Researcher: The target is ribosomal protein S18-alanine N-acetyltransferase from Gammaproteobacteria: MKNKIIFSKITDQDWPQIMAIEQQAYPNPWPLKIMLDCQQAGYQCIKGCYESSPQTILCYAFLMIGFEESNLLNISVNPNYQRQSIASQLLYRLLLISRINHAKQMWLEVRESNQPAIAMYEKHGFRRIGLRKNYYQYTTKHGTQVKEHAILMSKSIV

The starting binder is a nanobody, numbered sequentially along its chain: EVQLLESGGGEVQPGGSLRLSCAASGFTFSTSAMSWYRQAPGKQREWVSTIWSEGRTFYAESVKGRFTISRDNAKNTLYLQMSSLRAEDTAVYYCAKASISYHGVWGAPDSWGQGTLVTVKP

In silico complex, binder last:
């Protein structure tokens, strides 16, 4: 049981680590202002840490709870760790939070090229329901413009 | 540069109605998710409603059935029709744009208007 993950709310001292993870993990990272705005708006801002290493952030997520629905805005895993197992445990926790808050459906968008994430979502019962053409648009560190479709997915929560 | 200009706030009696507007410029409105937020005195800012570019809508529990979000892509304008207003709806209402350049996000705000005040008399 040394690898048990403890999920808790993000606190002010966590932001430097979270921003480092975000910047390492994505070509178009969320800026800190967006994350702080989510927290100020009352979104579920959740981190995961190993019980044996409570100061090292493994993962985090931002989840919006609306009337009978939830929206997974960001789910991220520290790239220095095994992403699929940690991501699945965090996703299961977010589904539980959504059910407790009376959500009947969870929604998300994912890069079309992120097949591992799509496969994980499908394993958890998410279904593809649409496509947003060229939804993700950014310029790489080398100046190349990238456009990528987003797959819209949803899951019924019973 | 992104500009979001809210209007339509004012005083209203309980049970009354107001329509808020948000004029948008400086980005491609028709492909952006758009949201309303509000902030009551002494409280945290609270999400109210979101409309996706294709027209799908989402609401906070506190406003479902009373508020209707809509958009006019030809006029680059976001709307919030508020009905059955209560004292608890008194707040500054903000129009917000979600970024399409950030990973994996709908409804996350990246730009805000200055707000318009709605006061529901006690």
């Amino acid at each position: 049981m040394k690898n048990k993950i403890i999920f808790s709310k993000i606190t002010d001292q966590d932001w430097p680590q979270i921003m480092a993870i975000e910047q390492q993990a994505y070509p178009n990272p969320w800026p800190l202002k967006i994350m702080l705005d989510c927290q100020q708006a009352g979104y579920q801002c959740i981190k995961g840490c190993y019980e044996s290493s409570p100061q090292t952030i493994l993962c985090y997520a931002f989840l919006m709870i609306g009337f009978e629905e939830s929206n997974l805005l960001n789910i991220s895993v520290n790239p220095n760790y095994q992403r699929q197992s940690i991501a699945s445990q965090l996703l299961y926790r977010l589904l539980l939070i959504s059910r407790i808050n009376h959500a009947k459906q969870m929604w998300l968008e994912v890069r079309e090229s992120n097949q591992p994430a799509i496969a994980m979502y499908e394993k958890h019962g998410f279904r593809r329901i649409g496509l947003r053409k060229n939804y993700y648009q950014y310029t790489t560190k080398h100046g190349t413009q990238v456009k990528e479709h987003a797959i819209l997915m949803s899951k019924s929560i019973v | 540069e992104v500009q979001l200009l809210e209007s339509g706030g004012g005083e209203v009696q309980p049970g009354g109605s107001l329509r808020l507007s948000c004029a948008a410029s400086g980005f491609t409105f028709s492909t952006s998710a758009m949201s309303w937020y509000r902030q009551a005195p002494g409280k945290q800012r609270e999400w109210v409603s979101t409309i996706w570019s294709e027209g799908r809508t989402f609401y906070a529990e506190s406003v479902k059935g009373r508020f209707t979000i809509s958009r006019d892509n030809a006029k680059n304008t976001l709307y919030l029709q508020m009905s059955s207003l209560r004292a608890e709806d008194t707040a500054v209402y903000y129009c917000a744009k979600a970024s399409i350049s950030y990973h994996g996000v709908w409804g996350a705000p990246d730009s805000w208007g200055q707000g318009t005040l709605v006061t529901v008399k006690p």

Where do they meet?

Modeller: The binder's CDR3 loop reaches target Glu22, Trp30, Leu73, Glu109 and Tyr135. CDR2 covers target Trp107 and Arg132, while the framework meets target Asp37, Tyr43 and Phe67. All structures and effects here come from comparing predictions, with nothing measured.

Researcher: Binder Phe58, in CDR2, rests against target Glu69 and Trp107. Would Phe58Tyr hurt how this binder sticks?

Modeller: Yes, it's predicted to hurt relative to the start, our running best. The mutant has no reliable pose, so a poorly accommodated hydroxyl is only a guess.

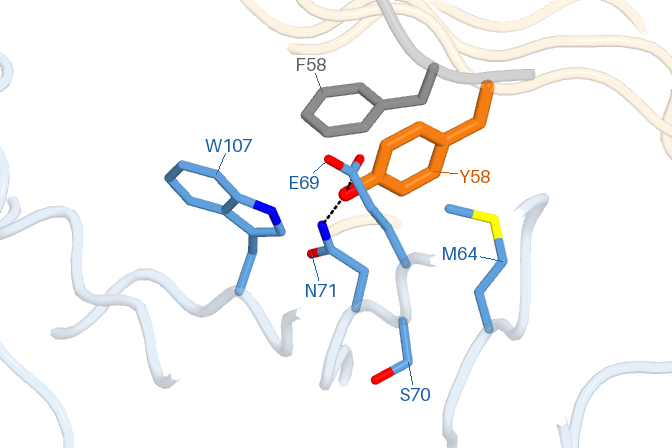
Phe58Tyr near target Glu69 and Trp107, with the old side chain gray, the new one orange and target residues blue. Only one of the repeated predictions is pictured each time, with dashes for its possible hydrogen bonds; the description keeps to bonds found in a majority of the models.

Researcher: Binder Arg56, also in CDR2, lies against target Trp107. Does Arg56Thr favour binding or disfavour it?

Modeller: The prediction disfavours it. The mutant's placement is uncertain, but threonine may be too short to cover an indole ring as arginine can.

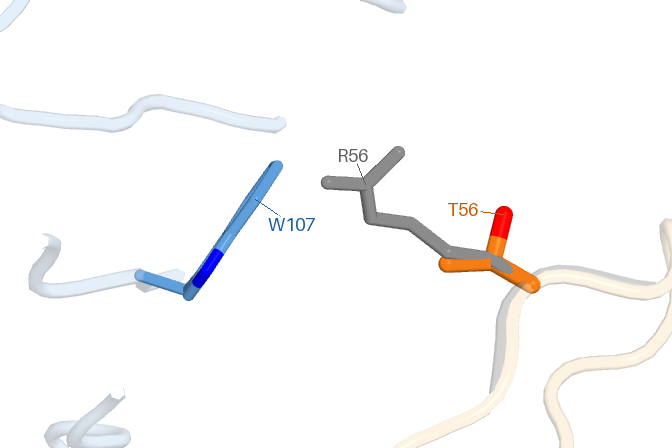
Arg56Thr overlaid on the earlier pose, beside target Trp107.

Researcher: Back at binder Phe58, next to target Glu69 and Trp107, does Phe58Lys compromise binding?

Modeller: Yes, it's expected to, and no dependable pose emerges. Lysine could in principle pair with glutamate, but this result and tyrosine's suggest the position prefers a nonpolar ring.

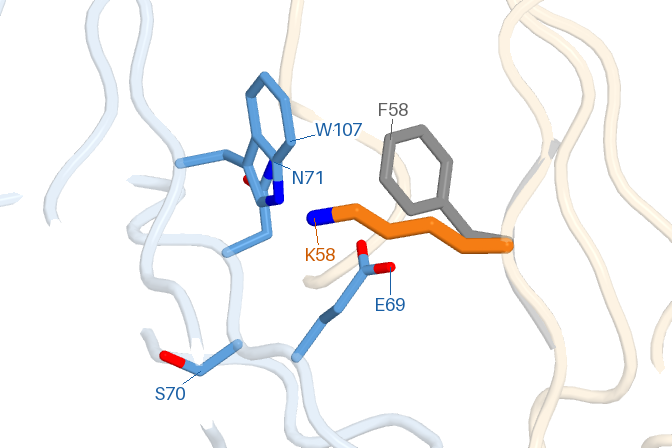
Phe58Lys overlaid on the earlier pose, near target Glu69 and Trp107.

Researcher: Binder Tyr102, in CDR3, only grazes target Asn28 and Tyr136. How does Tyr102Ile bind compared with the running best?

Modeller: More weakly, by prediction. Its new contacts can't be trusted, and the faint old ones don't explain the loss.

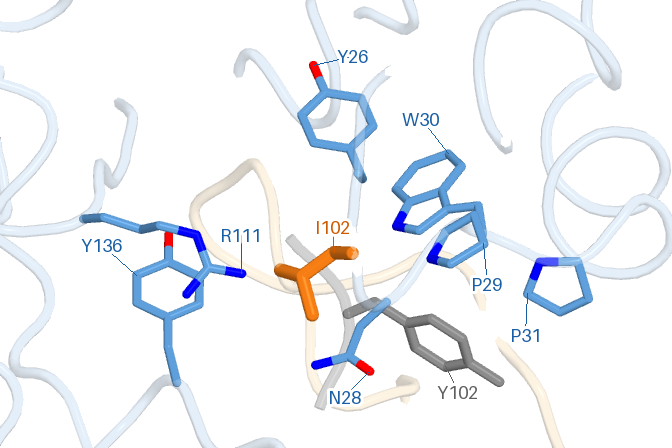
Tyr102Ile with target Asn28, Trp30 and Tyr136.

Researcher: Binder His103, in CDR3, hydrogen-bonds to target Glu22 and Asn74 and leans on target Tyr26. Would His103Tyr hurt?

Modeller: Yes, it's predicted to hurt. The geometry is unresolved, though the longer tyrosine probably can't reproduce histidine's hydrogen bonds.

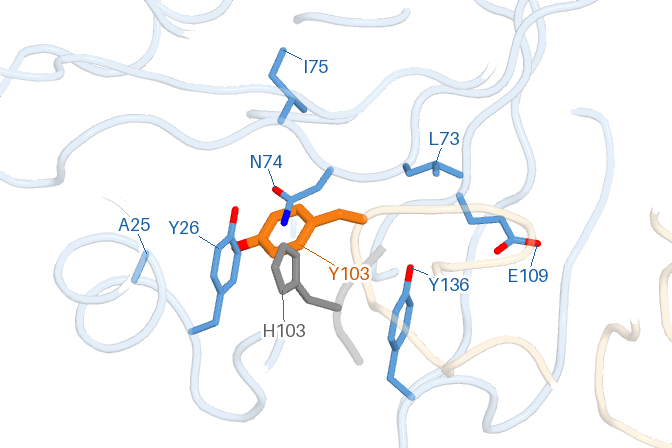
His103Tyr overlaid on the earlier pose, among target Tyr26, Asn74 and Glu109.

Researcher: Binder Ile100, in CDR3, touches target Tyr135. Does Ile100Leu favour binding or disfavour it?

Modeller: Disfavours it, as modelled. Leucine keeps the size and moves the branch point, but without a credible pose the cause stays open.

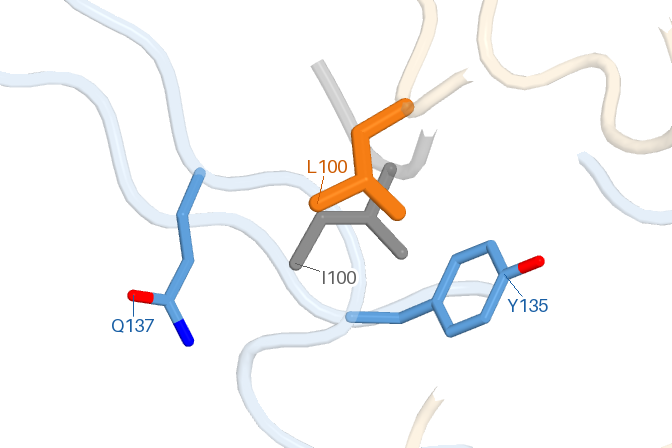
Ile100Leu beside target Tyr135 and Gln137.

Researcher: Binder Ala33, in CDR1, has no consistent target contact. Does Ala33His compromise binding relative to the running best?

Modeller: No, it's a large predicted improvement, and it is carried forward. The histidine hydrogen-bonds to target Glu109 and sits against target Arg132 and Tyr135. Binder Ile100 also gains a backbone hydrogen bond with target Gln137. The polar ring probably fills a gap between charged and aromatic neighbours that alanine can't reach.

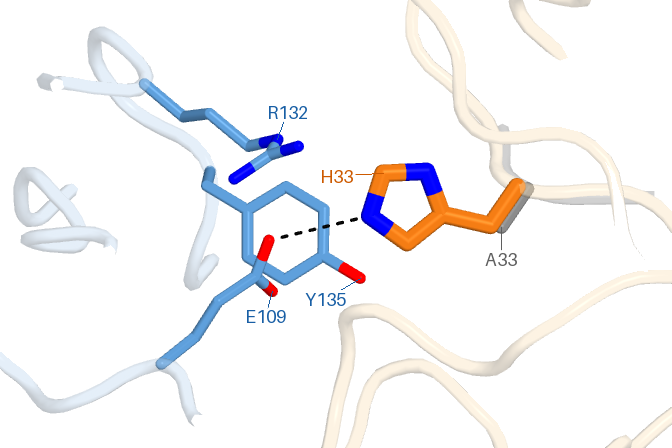
Ala33His with target Glu109, Arg132 and Tyr135.

Researcher: Binder His103 now hydrogen-bonds to target Glu22 and nestles among target Tyr26, Asn28 and Trp30. How does His103Thr compare with the running best?

Modeller: It's predicted to bind more weakly. Threonine touches target Tyr26 and hydrogen-bonds to target Asn74, but gives up the other partners, and neighbouring loop contacts shift. Taken with tyrosine, this suggests that histidine's size and polarity both matter.

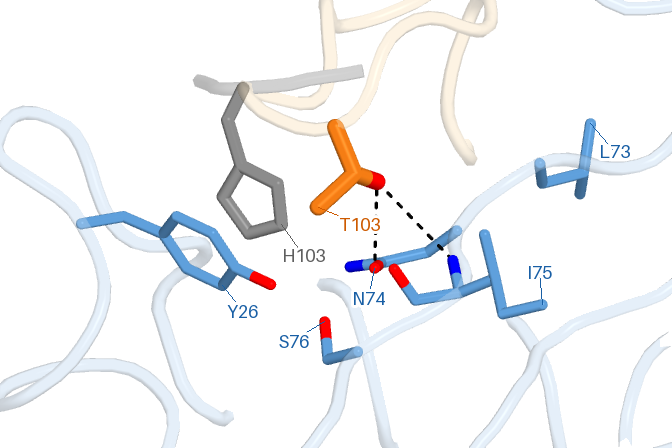
His103Thr near target Tyr26 and Asn74, with the old binder overlaid on the new pose.

Researcher: The backbone of binder Gly107, in CDR3, hydrogen-bonds to target Tyr43. Would Gly107Val hurt?

Modeller: Yes, it's predicted to hurt badly. Valine meets target Trp30, but that hydrogen bond goes, and binder His33 and Trp52 lose their packing against target Arg132. A branched side chain may force the loop into another shape, disturbing contacts further away.

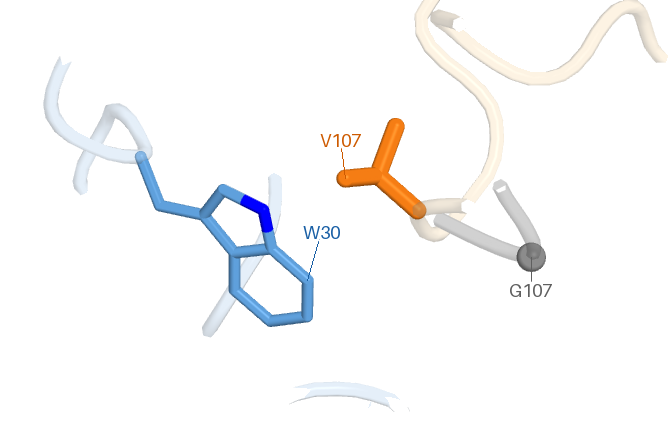
Gly107Val beside target Trp30, with the old binder overlaid on the new pose.

Researcher: Binder Tyr59, in CDR2, pairs backbone to backbone with target Phe67. Does Tyr59Asn favour binding or disfavour it?

Modeller: The prediction strongly disfavours it. The backbone bond survives, so local contacts don't explain this. CDR3 contacts shift, with binder Tyr102 leaving target Ile34, for example. Perhaps the ring at 59 supports the nanobody's own structure.

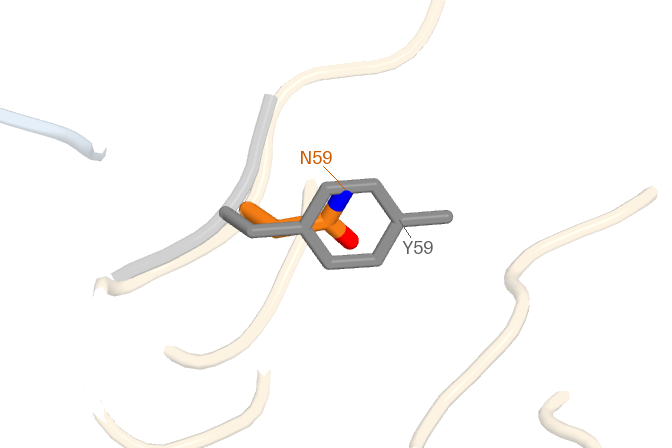
Tyr59Asn, with no target residue close enough to be drawn.

Researcher: Binder Gly104, in CDR3, lightly brushes target Leu73, Glu109 and Tyr136. Does Gly104Gln compromise binding?

Modeller: Yes, severely, according to the prediction. Glutamine lies against target Glu109 and hydrogen-bonds to target Tyr121. However, binder His33 loses target Arg132, and CDR3 loses backbone hydrogen bonds to target Gln137 and Asn28. Making room for the side chain likely costs more than its contacts return.

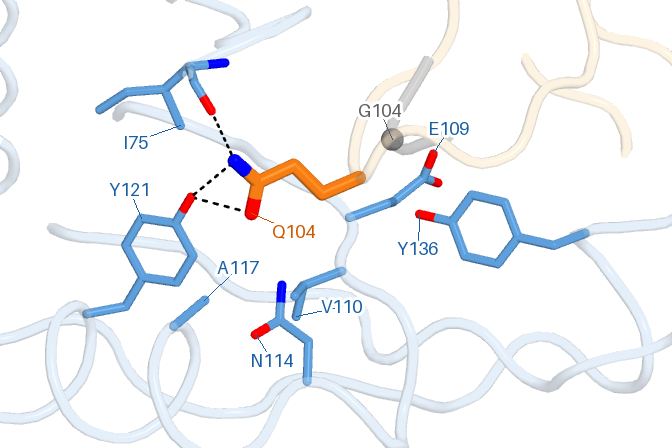
Gly104Gln among target Glu109, Tyr121 and Tyr136.

Researcher: Binder Ile100 now rests on target Tyr135 and Gln137, with a backbone bond to the latter. How does Ile100Gly compare with the running best?

Modeller: It's predicted to bind more tightly, so it is kept alongside Ala33His. The side-chain packing goes, but the backbone bond stays. Binder His103 gains a backbone hydrogen bond with target Asn28 as binder Ser101 loses one. Glycine's flexibility may let the loop settle with less strain.

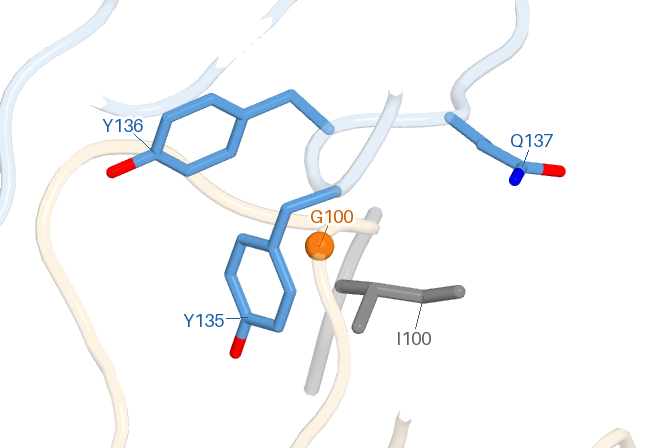
Ile100Gly beside target Tyr135, Tyr136 and Gln137.

Researcher: Binder Trp106, in CDR3, presses against target Met64 and Asn71. Would Trp106Arg hurt?

Modeller: Yes, it's expected to hurt. Arginine trades both partners for contact with target Glu109, without forming a salt bridge. A broad ring probably suits the methionine surface better than a charged chain does.

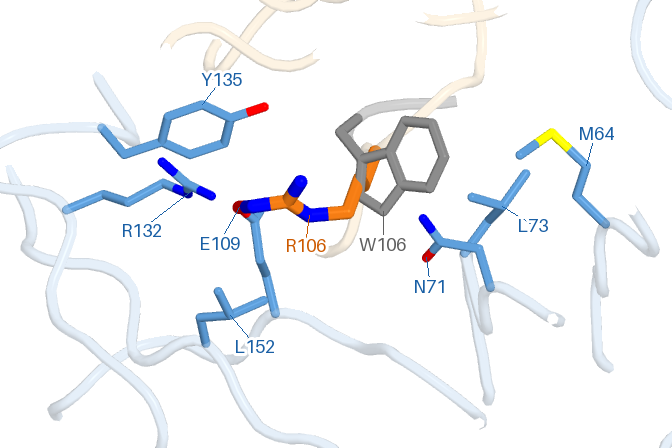
Trp106Arg with target Met64, Asn71 and Glu109.

Researcher: Binder Ser53, in CDR2, hydrogen-bonds to target Arg132. Does Ser53Pro favour binding or disfavour it?

Modeller: Favours it, as modelled, and it joins the running best. Proline only skims that arginine, while binder Glu61 regains contact with target Phe67. Proline restricts the backbone, so it may hold CDR2 in a useful shape that outweighs the lost hydrogen bond.

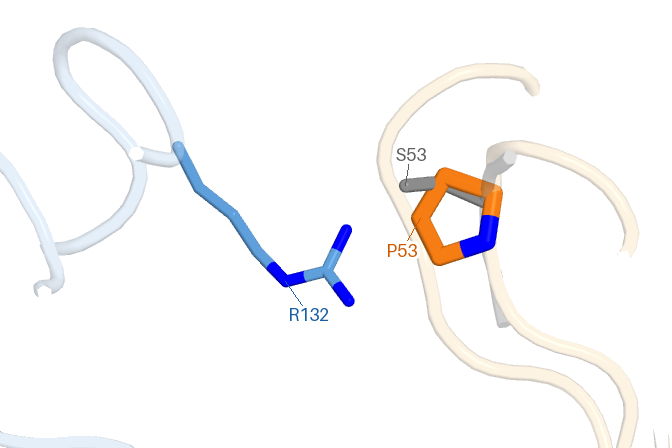
Ser53Pro beside target Arg132.

Researcher: Binder Val105, in CDR3, touches target Asn71, Leu73 and Glu109. Does Val105Leu compromise binding?

Modeller: No, it's predicted to roughly match the running best, which keeps valine. Leucine contacts target Leu72, Leu73, Leu108 and Glu109, and adds a backbone bond with that Leu73. The site seems to accept either aliphatic residue, with no clear reward for the extra contacts.

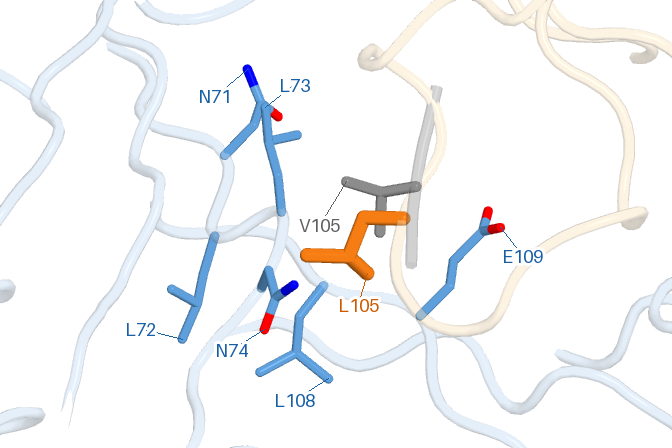
Val105Leu among target Leu72, Leu73, Leu108 and Glu109.

Researcher: Binder Tyr102 now lies against target Trp30, Pro31 and Ile34. How does Tyr102Ser compare with the running best?

Modeller: Its computed binding is weaker. Serine makes only glancing contact with target Asn28, Trp30 and Tyr136, and binder His103 loses its backbone hydrogen bond to target Trp30. Since isoleucine also fares worse here, in the starting design, the aromatic ring may be what counts.

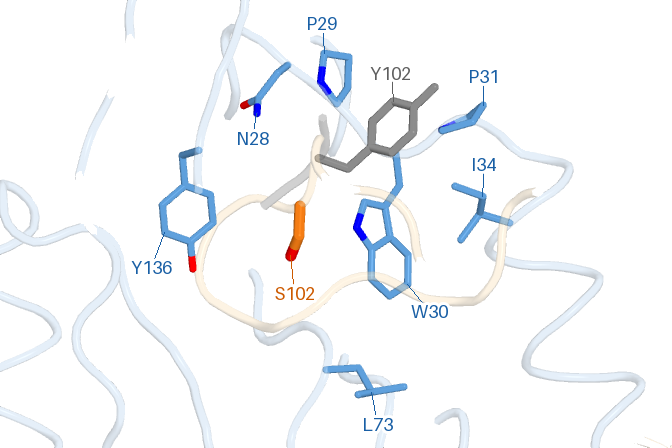
Tyr102Ser near target Trp30, Pro31 and Ile34.

Researcher: Binder Ser99, in CDR3, scarcely reaches target Tyr135. Would Ser99Val hurt?

Modeller: Yes, it's predicted to hurt. Its backbone gains a hydrogen bond to that tyrosine, but packing is lost between binder Gln44 and target Gln40, and between binder Val105 and target Asn71. The added bulk may shift how the loop sits.

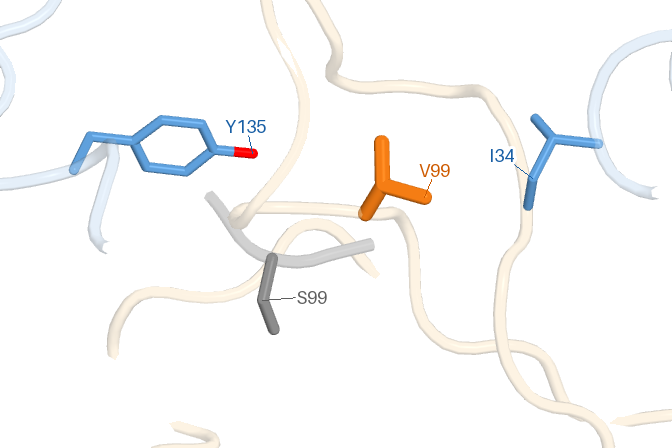
Ser99Val with target Ile34 and Tyr135.

Researcher: Binder Gly100 pairs through its backbone with target Gln137. Does Gly100Ile favour binding or disfavour it?

Modeller: Disfavours it, by prediction, so glycine stays. Isoleucine keeps the bond and restores packing against target Tyr135 and Gln137, but binder Val105 swaps target Asn71 and Glu109 for Trp30. Loop freedom again seems worth more than local packing, now with binder Pro53 present.

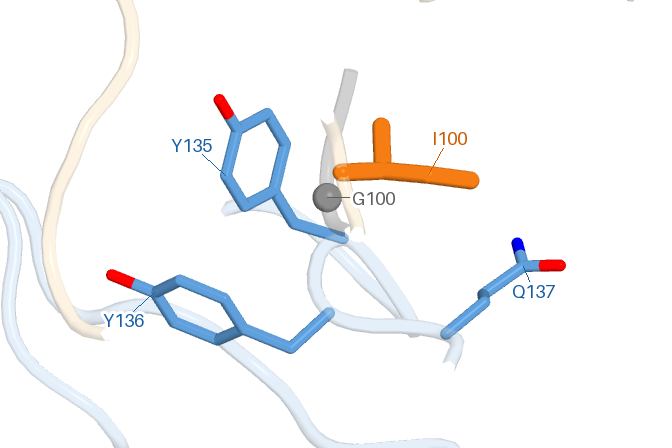
Gly100Ile beside target Tyr135, Tyr136 and Gln137.

Researcher: Which design ranks best overall?

Modeller: The one carrying Ala33His, Ser53Pro and Ile100Gly. It has a confidently modelled interface and is predicted to bind far better than the start: EVQLLESGGGEVQPGGSLRLSCAASGFTFSTSHMSWYRQAPGKQREWVSTIWPEGRTFYAESVKGRFTISRDNAKNTLYLQMSSLRAEDTAVYYCAKASGSYHGVWGAPDSWGQGTLVTVKP

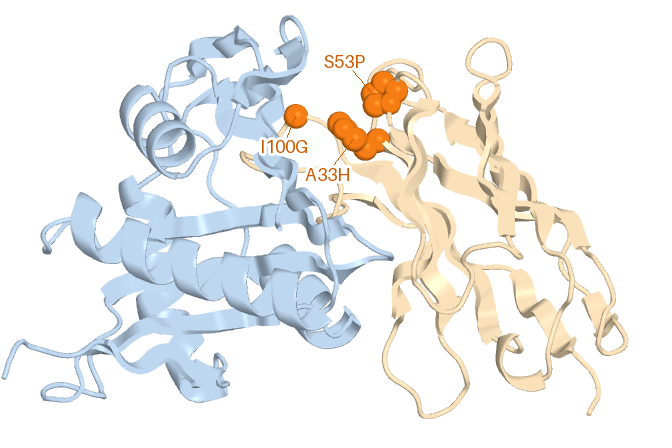
The whole final complex, with the target pale blue, the binder pale orange and the side chains that differ from the start as orange spheres.

Researcher: What does this target want from a binder?

Modeller: The predictions favour histidine at binder position 33, reaching target Glu109, Arg132 and Tyr135, and another at 103, against target Glu22 and Tyr26. They favour aromatic rings at binder 58 on target Trp107, at 102 on target Trp30, Pro31 and Ile34, and at 106 on target Met64. Binder Arg56 and Tyr59 are best retained, while 105 takes valine or leucine.

Loop shape appears to matter too. In the binder, the predictions prefer proline at 53, serine at 99 and glycine at 100, 104 and 107. They argue against stripping away the interface rings, and against adding bulk at those small CDR3 positions, even when the larger residue makes new contacts.